Antibody replacements against a NusA-like factor

The target is the NusA-like transcription termination signal-binding factor from the DPANN group, possibly a single domain of it: MTTLKYDLEVLGYMNYFKRVTKLNPKDCFTAGESIVFFAPEGKAGLAIGKNGQNVALLQDKLKKNIKVMEFGDDAEKLIANYVFPLKPASISISERSGKRIIEIKFNYPRERRSLLANTQTKLKQLKTIVNRYHPEIADLRVLQ

The starting antibody Fv, numbered sequentially along each chain, is: VH: EVKLLESGPGLVAPSESLSITCTISGFSLSKSDISWIRQPPGKGLEWLGVISDKGKTTFNSLFKSRLSITRDNSKSQVFLEMDSLQTDDTAMYYCAKESVALPIGYWGQGTSVTVSS VL: EIVMTQSPKFMSTSIGDRVNITCKATQNVENFLTWYQQKPGQSPQALIFLASYRHTGVPARFTGSGSGTDFTLTINNVKSEDLADYFCLQFYTDPYTFGSGTKLEIK

Here is the predicted structure of the unmutated complex.
């Protein structure tokens, strides 16, 4: 468990999310040019809204890109939730030089390219998310 | 430093139009929403409306038919116009910067407008 | 629209006293409420955000409490510089609406 302190800006994001979606976010933080909201279990679809209308409104008002995801208890679940609708063939943990590394493999090259696109912006965001809840994970790698 | 400065006519005759300029500094107007609020003498605050960074306006329905809010990002200015003024439109007029946690968080010093013949 | 009713409209108090100013909403606004202080001849300044969070530099003797429809601004150990008008603002839904205001005087 991490004791989460929210600065006033992040508190504003969380309260505006509640105003738009009518859901209390489990957590919120910034990651690069994005704001990540953790929706209550099973409620990510409601938070996103029909045809993404809630995300569009949040993005317009908050002036940043919006990612809504469900919380996952372990790093593997958290990663699977982040990459949805992509479906990894495997997510595995290995140990290298005393450090835990997560390795992600996809069935199709286009899925791997999607995660690594734009100078790995999505992968960097995923690393930030995993580090927040699982600081014992030293790196994430996407296998060929 | 966030600053907003209102400039208006001071005195306006009944039935005439009001135009107030809000000049901003210390932040990027092109990425900001600006609100207008007024305060009649001895009375409470009245929210008039807001203009988004993309130029979309929302007005308080009590004033909607008489209000216009526009922006000029190149001059760092936002403009309030109000038509058909009457004596009960006498007030201090403020512009304010919106922020996520503080919807009306940074206020100008205000400009006094008196409607009198 | 949501009407915000403040009480009292006027209060006269002594230095060192404790003052409570209330704001009541006509419907649930959760914690989407800001308190402002307006000293004579000045524009409003934010004191309390989201019902209970102090703005930077606001003395600890100012506290906000409540949620839903009933909100209180408490000023402990009132000082002469607290002479001001106090307003709440709801921002739960458009149009945003301000409370009717409370004038605090110091004896």
């Amino acid at each position: 468990m991490t004791t989460l302190k929210y600065d006033l800006e992040v508190l504003g994001y969380m309260n505006y999310f509640k105003r738009v979606t009518k859901l209390n976010p489990k957590d919120c933080f910034t990651a690069g040019e994005s704001i990540v909201f953790f929706a209550p279990e099973g409620k990510a679809g409601l938070a996103i809204g029909k045809n993404g209308q809630n995300v569009a409104l949040l993005q317009d008002k908050l002036k940043k890109n919006i990612k809504v995801m469900e919380f996952g208890d372990d790093a593997e679940k958290l990663i699977a939730n982040y990459v949805f609708p992509l479906k990894p063939a495997s997510i595995s943990i290995s140990e290298r030089s005393g450090k835990r590394i997560i390795e992600i493999k996809f069935n199709y090259p286009r899925e791997r390219r999607s995660l690594l696109a734009n100078t790995q912006t999505k992968l960097k965001q995923l690393k930030t998310i995993v580090n927040r809840y699982h600081p014992e994970i030293a790196d994430l790698r996407v296998l060929q | 430093e966030v600053k907003l400065l209102e400039s208006g006519p001071g005195l306006v005759a009944p039935s005439e139009s009001l135009s107030i300029t809000c000049t901003i500094s210390g932040f990027s107007l092109s990425k900001s929403d600006i609100s207008w609020i007024r305060q009649p003498p001895g009375k409470g605050l009245e929210w008039l409306g807001v203009i988004s960074d993309k130029g979309k306006t929302t007005f308080n329905s009590l004033f909607k038919s008489r209000l216009s809010i526009t922006r000029d990002n190149s001059k760092s200015q936002v403009f309030l116009e109000m038509d058909s003024l009457q004596t009960d439109d006498t007030a201090m007029y403020y512009c304010a910067k919106e922020s996520v946690a503080l919807p009306i968080g940074y206020w100008g010093q205000g400009t006094s407008v008196t409607v009198s013949s | 629209e949501i009407v915000m009713t403040q009480s009292p409209k006027f209060m006269s108090t002594s230095i060192g006293d404790r003052v409570n100013i209330t704001c009541k909403a006509t419907q649930n606004v959760e914690n989407f409420l800001t308190w402002y202080q307006q000293k004579p001849g000045q524009s409003p300044q934010a004191l309390i955000f989201l019902a209970s969070y102090r703005h930077t530099g606001v003395p600890a003797r100012f506290t906000g409490s409540g949620s839903g429809t009933d909100f209180t601004l408490t000023i402990n150990n009132v000082k002469s510089e607290d002479l001001a008008d106090y307003f709440c603002l709801q921002f739960y839904t458009d149009p945003y609406t301000f409370g009717s205001g409370t004038k605090l005087e110091i004896k």

Every structure and every effect on binding described here is predicted by computation, and none is measured.

Step 1. Problem: What follows from making light-chain Y53M in CDR-L2 together with light-chain D94G in CDR-L3? Solution: Predicted affinity falls, and the starting design remains the incumbent. Light-chain Tyr53 rests against target Leu11, while Asp94 has no lasting contact. The variant cannot be placed on the target with confidence. A flexible methionine may cover the leucine less well than a ring, or glycine may loosen its loop; the pair does not separate these possibilities.

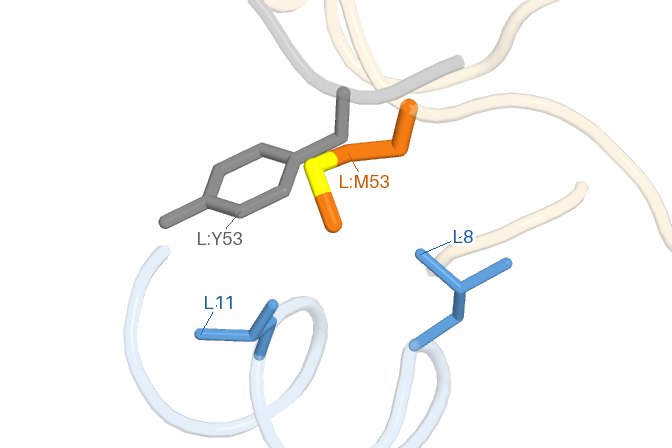
Light-chain Y53M is shown with target Leu8 and Leu11, with the old side chain gray, the new one orange and target residues blue. These views use one predicted model apiece and draw its polar contacts as dashes; some don't hold up in repeat predictions, and the text doesn't count them.

Step 2. Problem: How does the design respond to heavy-chain K31R in CDR-H1 plus light-chain F91Y in CDR-L3? Solution: Predicted affinity rises, and both replacements enter the incumbent. Heavy-chain Lys31 only grazes target Lys63, whereas arginine forms a salt bridge with target Glu33. Light-chain Phe91 makes a backbone hydrogen bond to target Arg19, which tyrosine merely brushes. The pose shifts: heavy-chain Val100 trades target Gly12 and Leu62 for Tyr16 and Lys61, and heavy-chain Ala101 picks up Gly12. The new charge pair is a plausible cause, though neither replacement is tested alone.

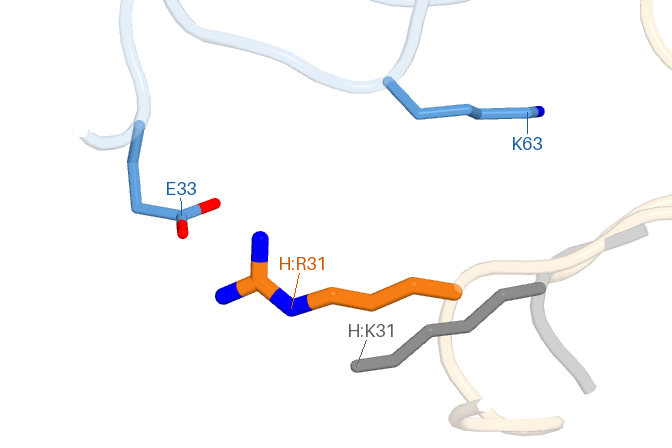
Heavy-chain K31R is shown with target Glu33 and Lys63.

Step 3. Problem: What does heavy-chain L102F do in CDR-H3? Solution: The calculation disfavors it, so leucine stays. Leu102 lies against target Leu8 and Glu9; phenylalanine keeps only Leu8. Heavy-chain Val100 regains target Leu62, but heavy-chain Ala101 loses target Gly12 and Tyr13, and light-chain Phe49 loses Leu8. The larger ring seems to disturb its neighbors' fit against the helix.

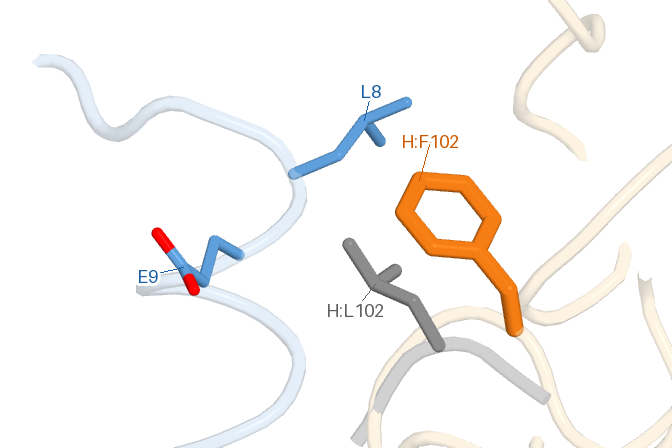
Heavy-chain L102F is shown with target Leu8 and Glu9.

Step 4. Problem: Where does heavy-chain K54Q, in CDR-H2, leave the design? Solution: Predicted affinity falls sharply, and the incumbent stands. Lys54 forms a salt bridge with target Asp60, and with glutamine no reliable pose emerges. Glutamine can donate hydrogen bonds but has no charge, suggesting that a positive group matters near this acidic residue.

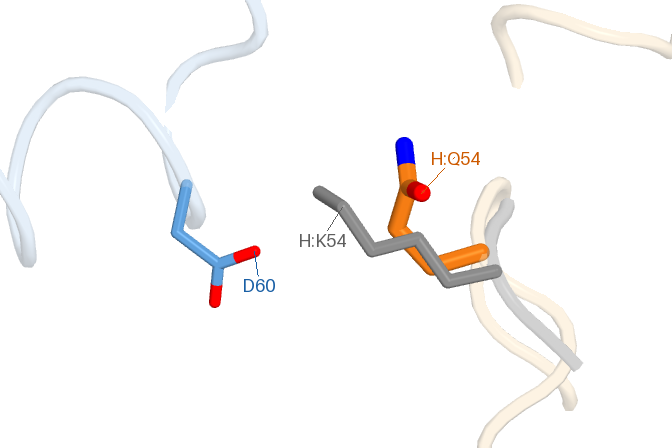
Heavy-chain K54Q, laid onto the incumbent's pose, is shown with target Asp60.

Step 5. Problem: What is the effect of light-chain T93D in CDR-L3? Solution: It is strongly disfavored by the calculation and is dropped. Thr93 has no persistent contact with the target, yet the aspartate variant lacks a trustworthy pose. The contacts do not explain this, although an added charge can affect a loop's own shape.

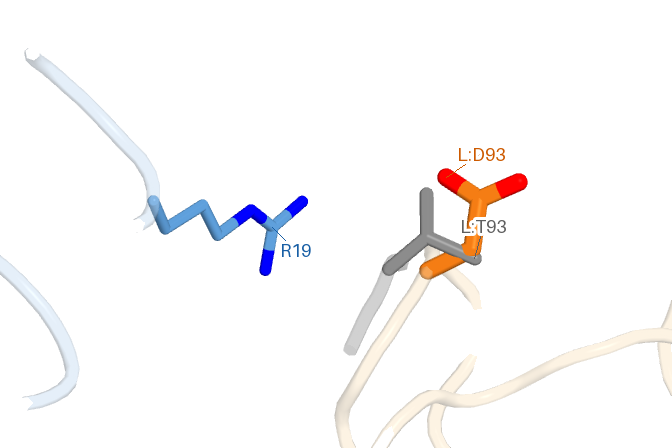
Light-chain T93D, laid onto the incumbent's pose, is shown with target Arg19.

Step 6. Problem: What comes of pairing heavy-chain D53E in CDR-H2 with light-chain N31K in CDR-L1? Solution: The pair brings a large fall in predicted affinity, and neither is kept. Heavy-chain Asp53 presses against target Lys63 and forms a salt bridge with it, despite lying near the like-charged target Asp60. Light-chain Asn31 hydrogen-bonds to target Asn15. The variant's placement is uncertain. Both side chains grow longer and may overshoot their partners, but either could be responsible.

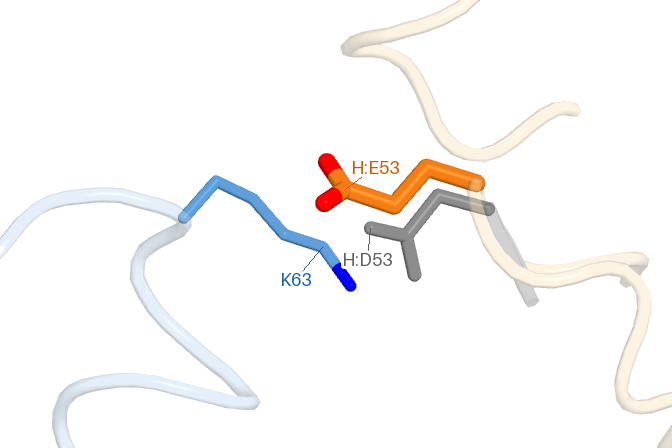
Heavy-chain D53E, laid onto the incumbent's pose, is shown with target Lys63.

Step 7. Problem: How do heavy-chain D33T in CDR-H1 and heavy-chain D53V in CDR-H2 fare together? Solution: The calculation disfavors them heavily, leaving the incumbent unchanged. Both aspartates form salt bridges with target Lys63, and the variant yields no dependable pose. Threonine and valine are uncharged and branch close to the backbone. Leaving the lysine without an acidic partner may be costly, though the share of each replacement is unknown.

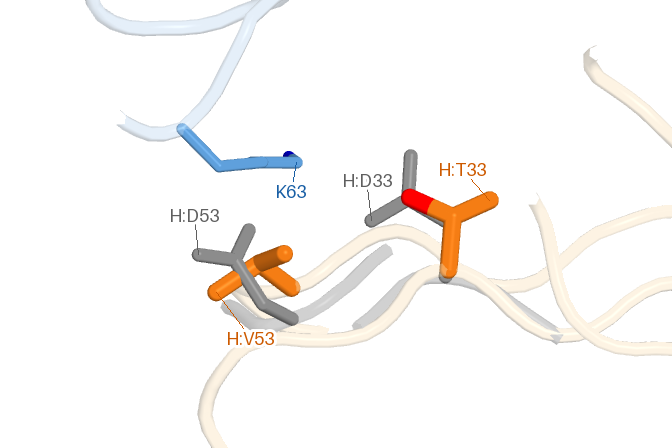
Heavy-chain D53V and D33T, laid onto the incumbent's pose, are shown with target Lys63.

Step 8. Problem: What happens with heavy-chain D33P and light-chain N31D, each in its chain's first CDR? Solution: Predicted affinity falls, so both are set aside. The antibody adopts a different pose. Heavy-chain Pro33 gives up the salt bridge to target Lys63 and finds no stable contact. Light-chain residue 31 leaves its hydrogen bond with target Asn15; as aspartate, it nestles against target Lys18 in a salt bridge and hydrogen-bonds to target Asn24. These new contacts apparently do not make up for the arrangement that is lost.

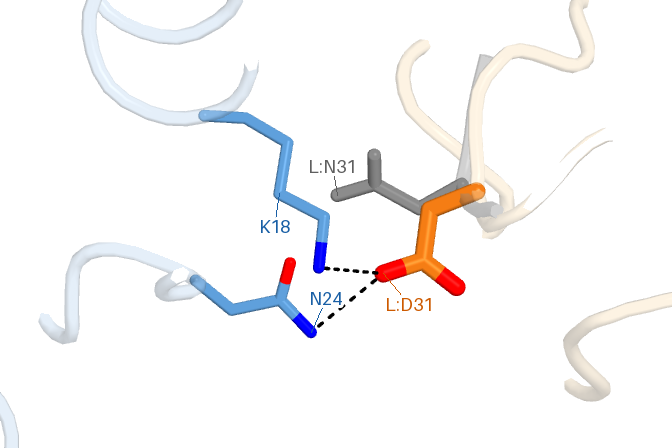
Light-chain N31D, with the old antibody laid onto the new pose, is shown with target Lys18 and Asn24.

Step 9. Problem: What does the calculation make of heavy-chain R31Y in CDR-H1? Solution: Predicted affinity drops steeply, and arginine is retained. Arg31 pairs with target Glu33, whereas the tyrosine variant has no convincing pose. The starting lysine supports a pose without that salt bridge, so the broader inference is that a flexible, positive side chain suits this site better than a neutral ring.

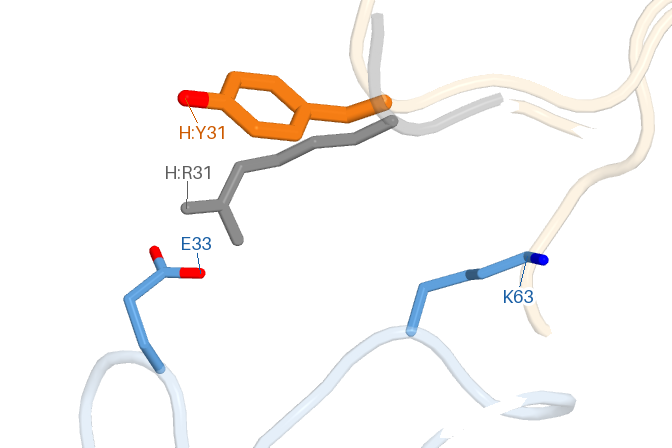
Heavy-chain R31Y, laid onto the incumbent's pose, is shown with target Glu33 and Lys63.

Step 10. Problem: What is the effect of light-chain V29I in CDR-L1? Solution: The calculation favors it, and Ile29 joins the incumbent. Neither valine nor isoleucine holds a contact with the target, so the interface offers no direct explanation. The extra carbon might improve packing beneath the loop that carries light-chain Asn31 and Phe32.

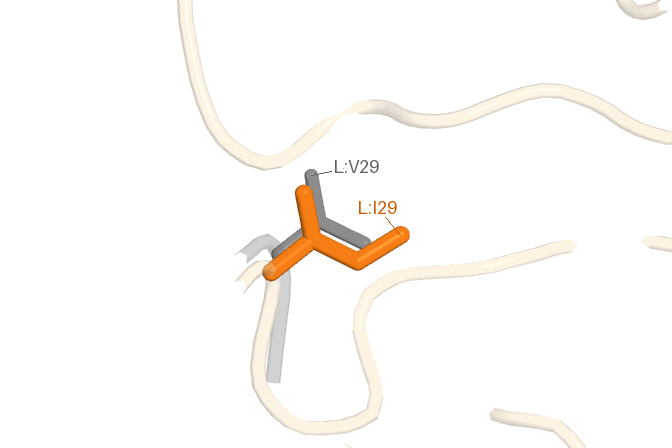
Light-chain V29I is shown, with no target residue near enough to be drawn.

Step 11. Problem: How does heavy-chain D33Y fare in CDR-H1? Solution: Predicted affinity falls a long way, and aspartate stays. The incumbent's salt bridge from Asp33 to target Lys63 gives way to a complex that cannot be modelled with confidence. This replacement comes alone, so the loss belongs to position 33, but tyrosine both removes charge and adds bulk, and either might matter.

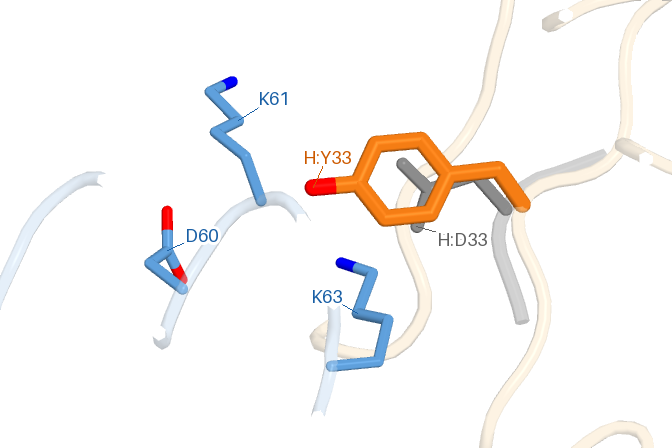
Heavy-chain D33Y, laid onto the incumbent's pose, is shown with target Asp60, Lys61 and Lys63.

Step 12. Problem: What results from light-chain F32Y in CDR-L1 with light-chain H55N in CDR-L2? Solution: Predicted affinity is essentially unchanged, and the incumbent holds. Light-chain Phe32 lies against target Asn15 and Arg19; tyrosine keeps only Arg19. Light-chain His55 just skims target Leu8, while asparagine settles against it. A small loss may offset a small gain, or both replacements may be neutral.

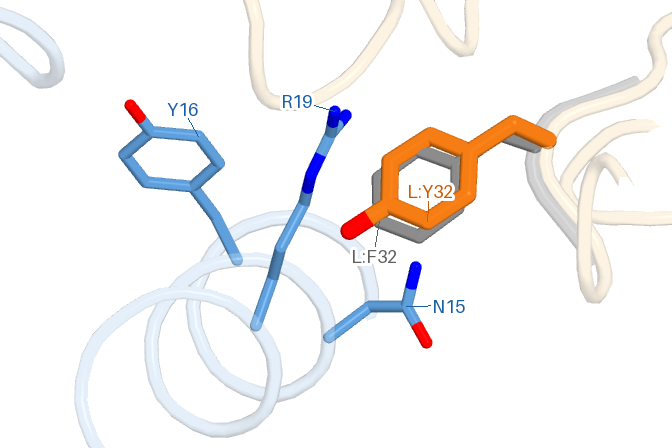
Light-chain F32Y is shown with target Asn15, Tyr16 and Arg19.

Step 13. Problem: What follows from heavy-chain D33Q in CDR-H1 plus F49I in the light-chain framework? Solution: The calculation strongly disfavors the pair, and neither is carried forward. In the incumbent, heavy-chain Asp33 pairs with target Lys63 and light-chain Phe49 covers target Leu8; the variant has no credible pose. Glutamine is longer than aspartate and neutral, while isoleucine lacks the broad face of a ring. Either change could spoil the fit.

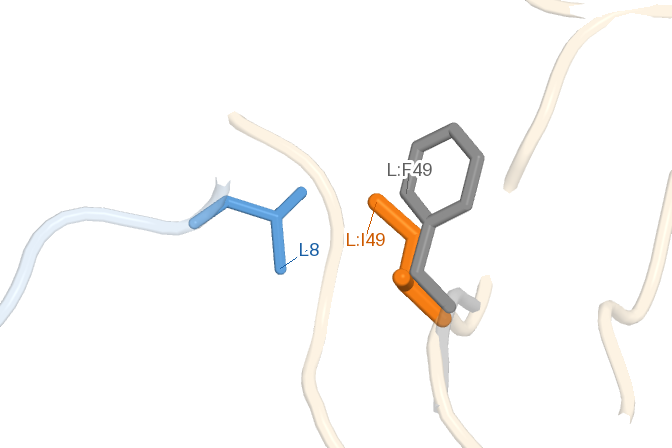
Light-chain F49I, laid onto the incumbent's pose, is shown with target Leu8.

Step 14. Problem: How does heavy-chain P103G in CDR-H3 combine with light-chain F32Y in CDR-L1? Solution: Predicted affinity rises, and both pass into the incumbent. Light-chain Tyr32 stays against target Arg19 and now hydrogen-bonds to target Asn15, where phenylalanine only packs. Heavy-chain residue 103 has no regular target contact as either proline or glycine, but its neighbors rearrange. Heavy-chain Val100 gains target Gly12, Tyr13 and Leu62, while heavy-chain Ala101 loses Gly12 and Tyr13 and heavy-chain Leu102 loses target Glu9. Glycine may free the loop to seat Val100 more fully. Since F32Y brings no gain with its partner in step 12, context may matter, but neither replacement here is isolated.

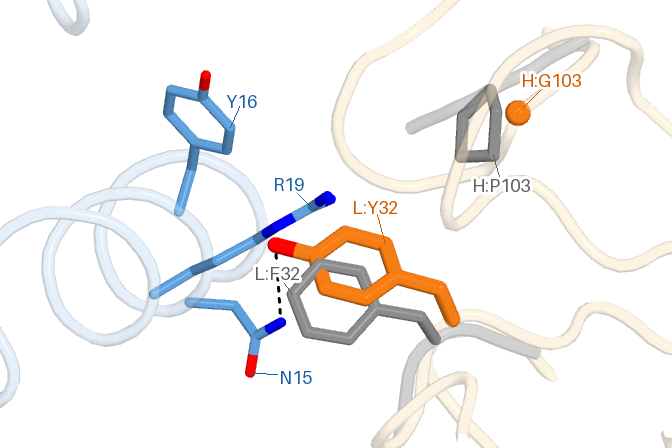
Light-chain F32Y and heavy-chain P103G are shown with target Asn15, Tyr16 and Arg19.

Step 15. Problem: What does heavy-chain D33N do in CDR-H1? Solution: Predicted affinity stays about level, so the incumbent keeps aspartate. The salt bridge to target Lys63 fades to a glancing contact, and heavy-chain Val100 loses target Tyr13 and Tyr16. Asparagine resembles aspartate in shape, unlike the threonine, proline, tyrosine and glutamine tried earlier. Size and polarity may therefore count for more than charge here, at least in this design, where heavy-chain Asp53 remains.

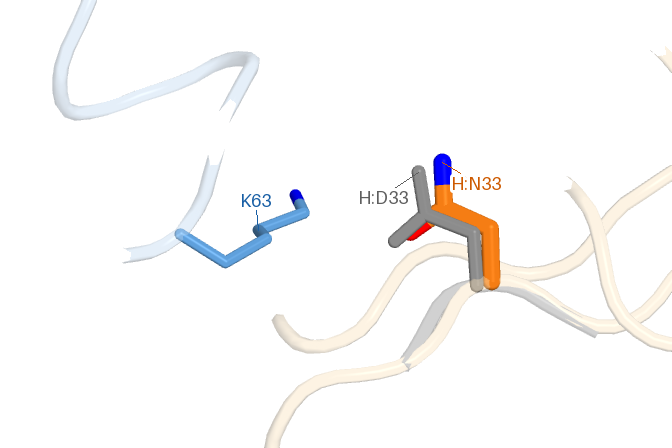
Heavy-chain D33N is shown with target Lys63.

The best design overall is the incumbent from step 14, carrying heavy-chain K31R and P103G and light-chain V29I, F32Y and F91Y. Its predicted affinity is far above that of the start, and its interface is modelled with confidence.

Its sequence is: VH: EVKLLESGPGLVAPSESLSITCTISGFSLSRSDISWIRQPPGKGLEWLGVISDKGKTTFNSLFKSRLSITRDNSKSQVFLEMDSLQTDDTAMYYCAKESVALGIGYWGQGTSVTVSS VL: EIVMTQSPKFMSTSIGDRVNITCKATQNIENYLTWYQQKPGQSPQALIFLASYRHTGVPARFTGSGSGTDFTLTINNVKSEDLADYFCLQYYTDPYTFGSGTKLEIK

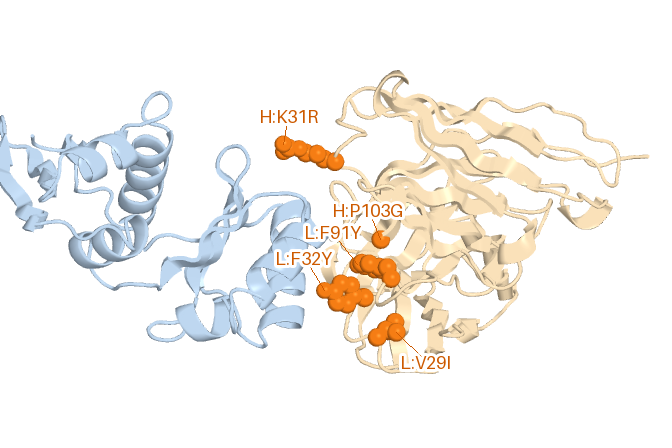
The whole final complex is shown with the target pale blue, the antibody pale orange and side chains that differ from the start as orange spheres.

What does this target want from a binder? On its helical surface, the predictions favor closely fitted, mostly nonpolar side chains. Heavy-chain Val100 lies against target Gly12, Tyr13, Tyr16, Lys61 and Leu62. Heavy-chain Ala101 and Leu102 and light-chain Phe49 and His55 surround target Leu8, while light-chain Phe49, Leu50 and Tyr53 cover target Leu11. Target Asn15 takes hydrogen bonds from light-chain Asn31 and Tyr32, and target Arg19 meets the rings of light-chain Tyr32 and Tyr92 and the backbone of Tyr92.

At the target's charged loop residues, the predictions favor heavy-chain Arg31 opposite Glu33, and short acidic side chains at heavy-chain 33 and 53 opposite Lys63, with asparagine tolerated at 33. They also favor keeping heavy-chain Lys54, although its bridge to target Asp60 is not among the final contacts. Away from the target, light-chain Ile29 is favored, as is heavy-chain Gly103 alongside light-chain Tyr32. The calculation argues against the aromatic rings tried at heavy-chain 31, 33 and 102, glutamine at heavy-chain 54, and aspartate at light-chain 93.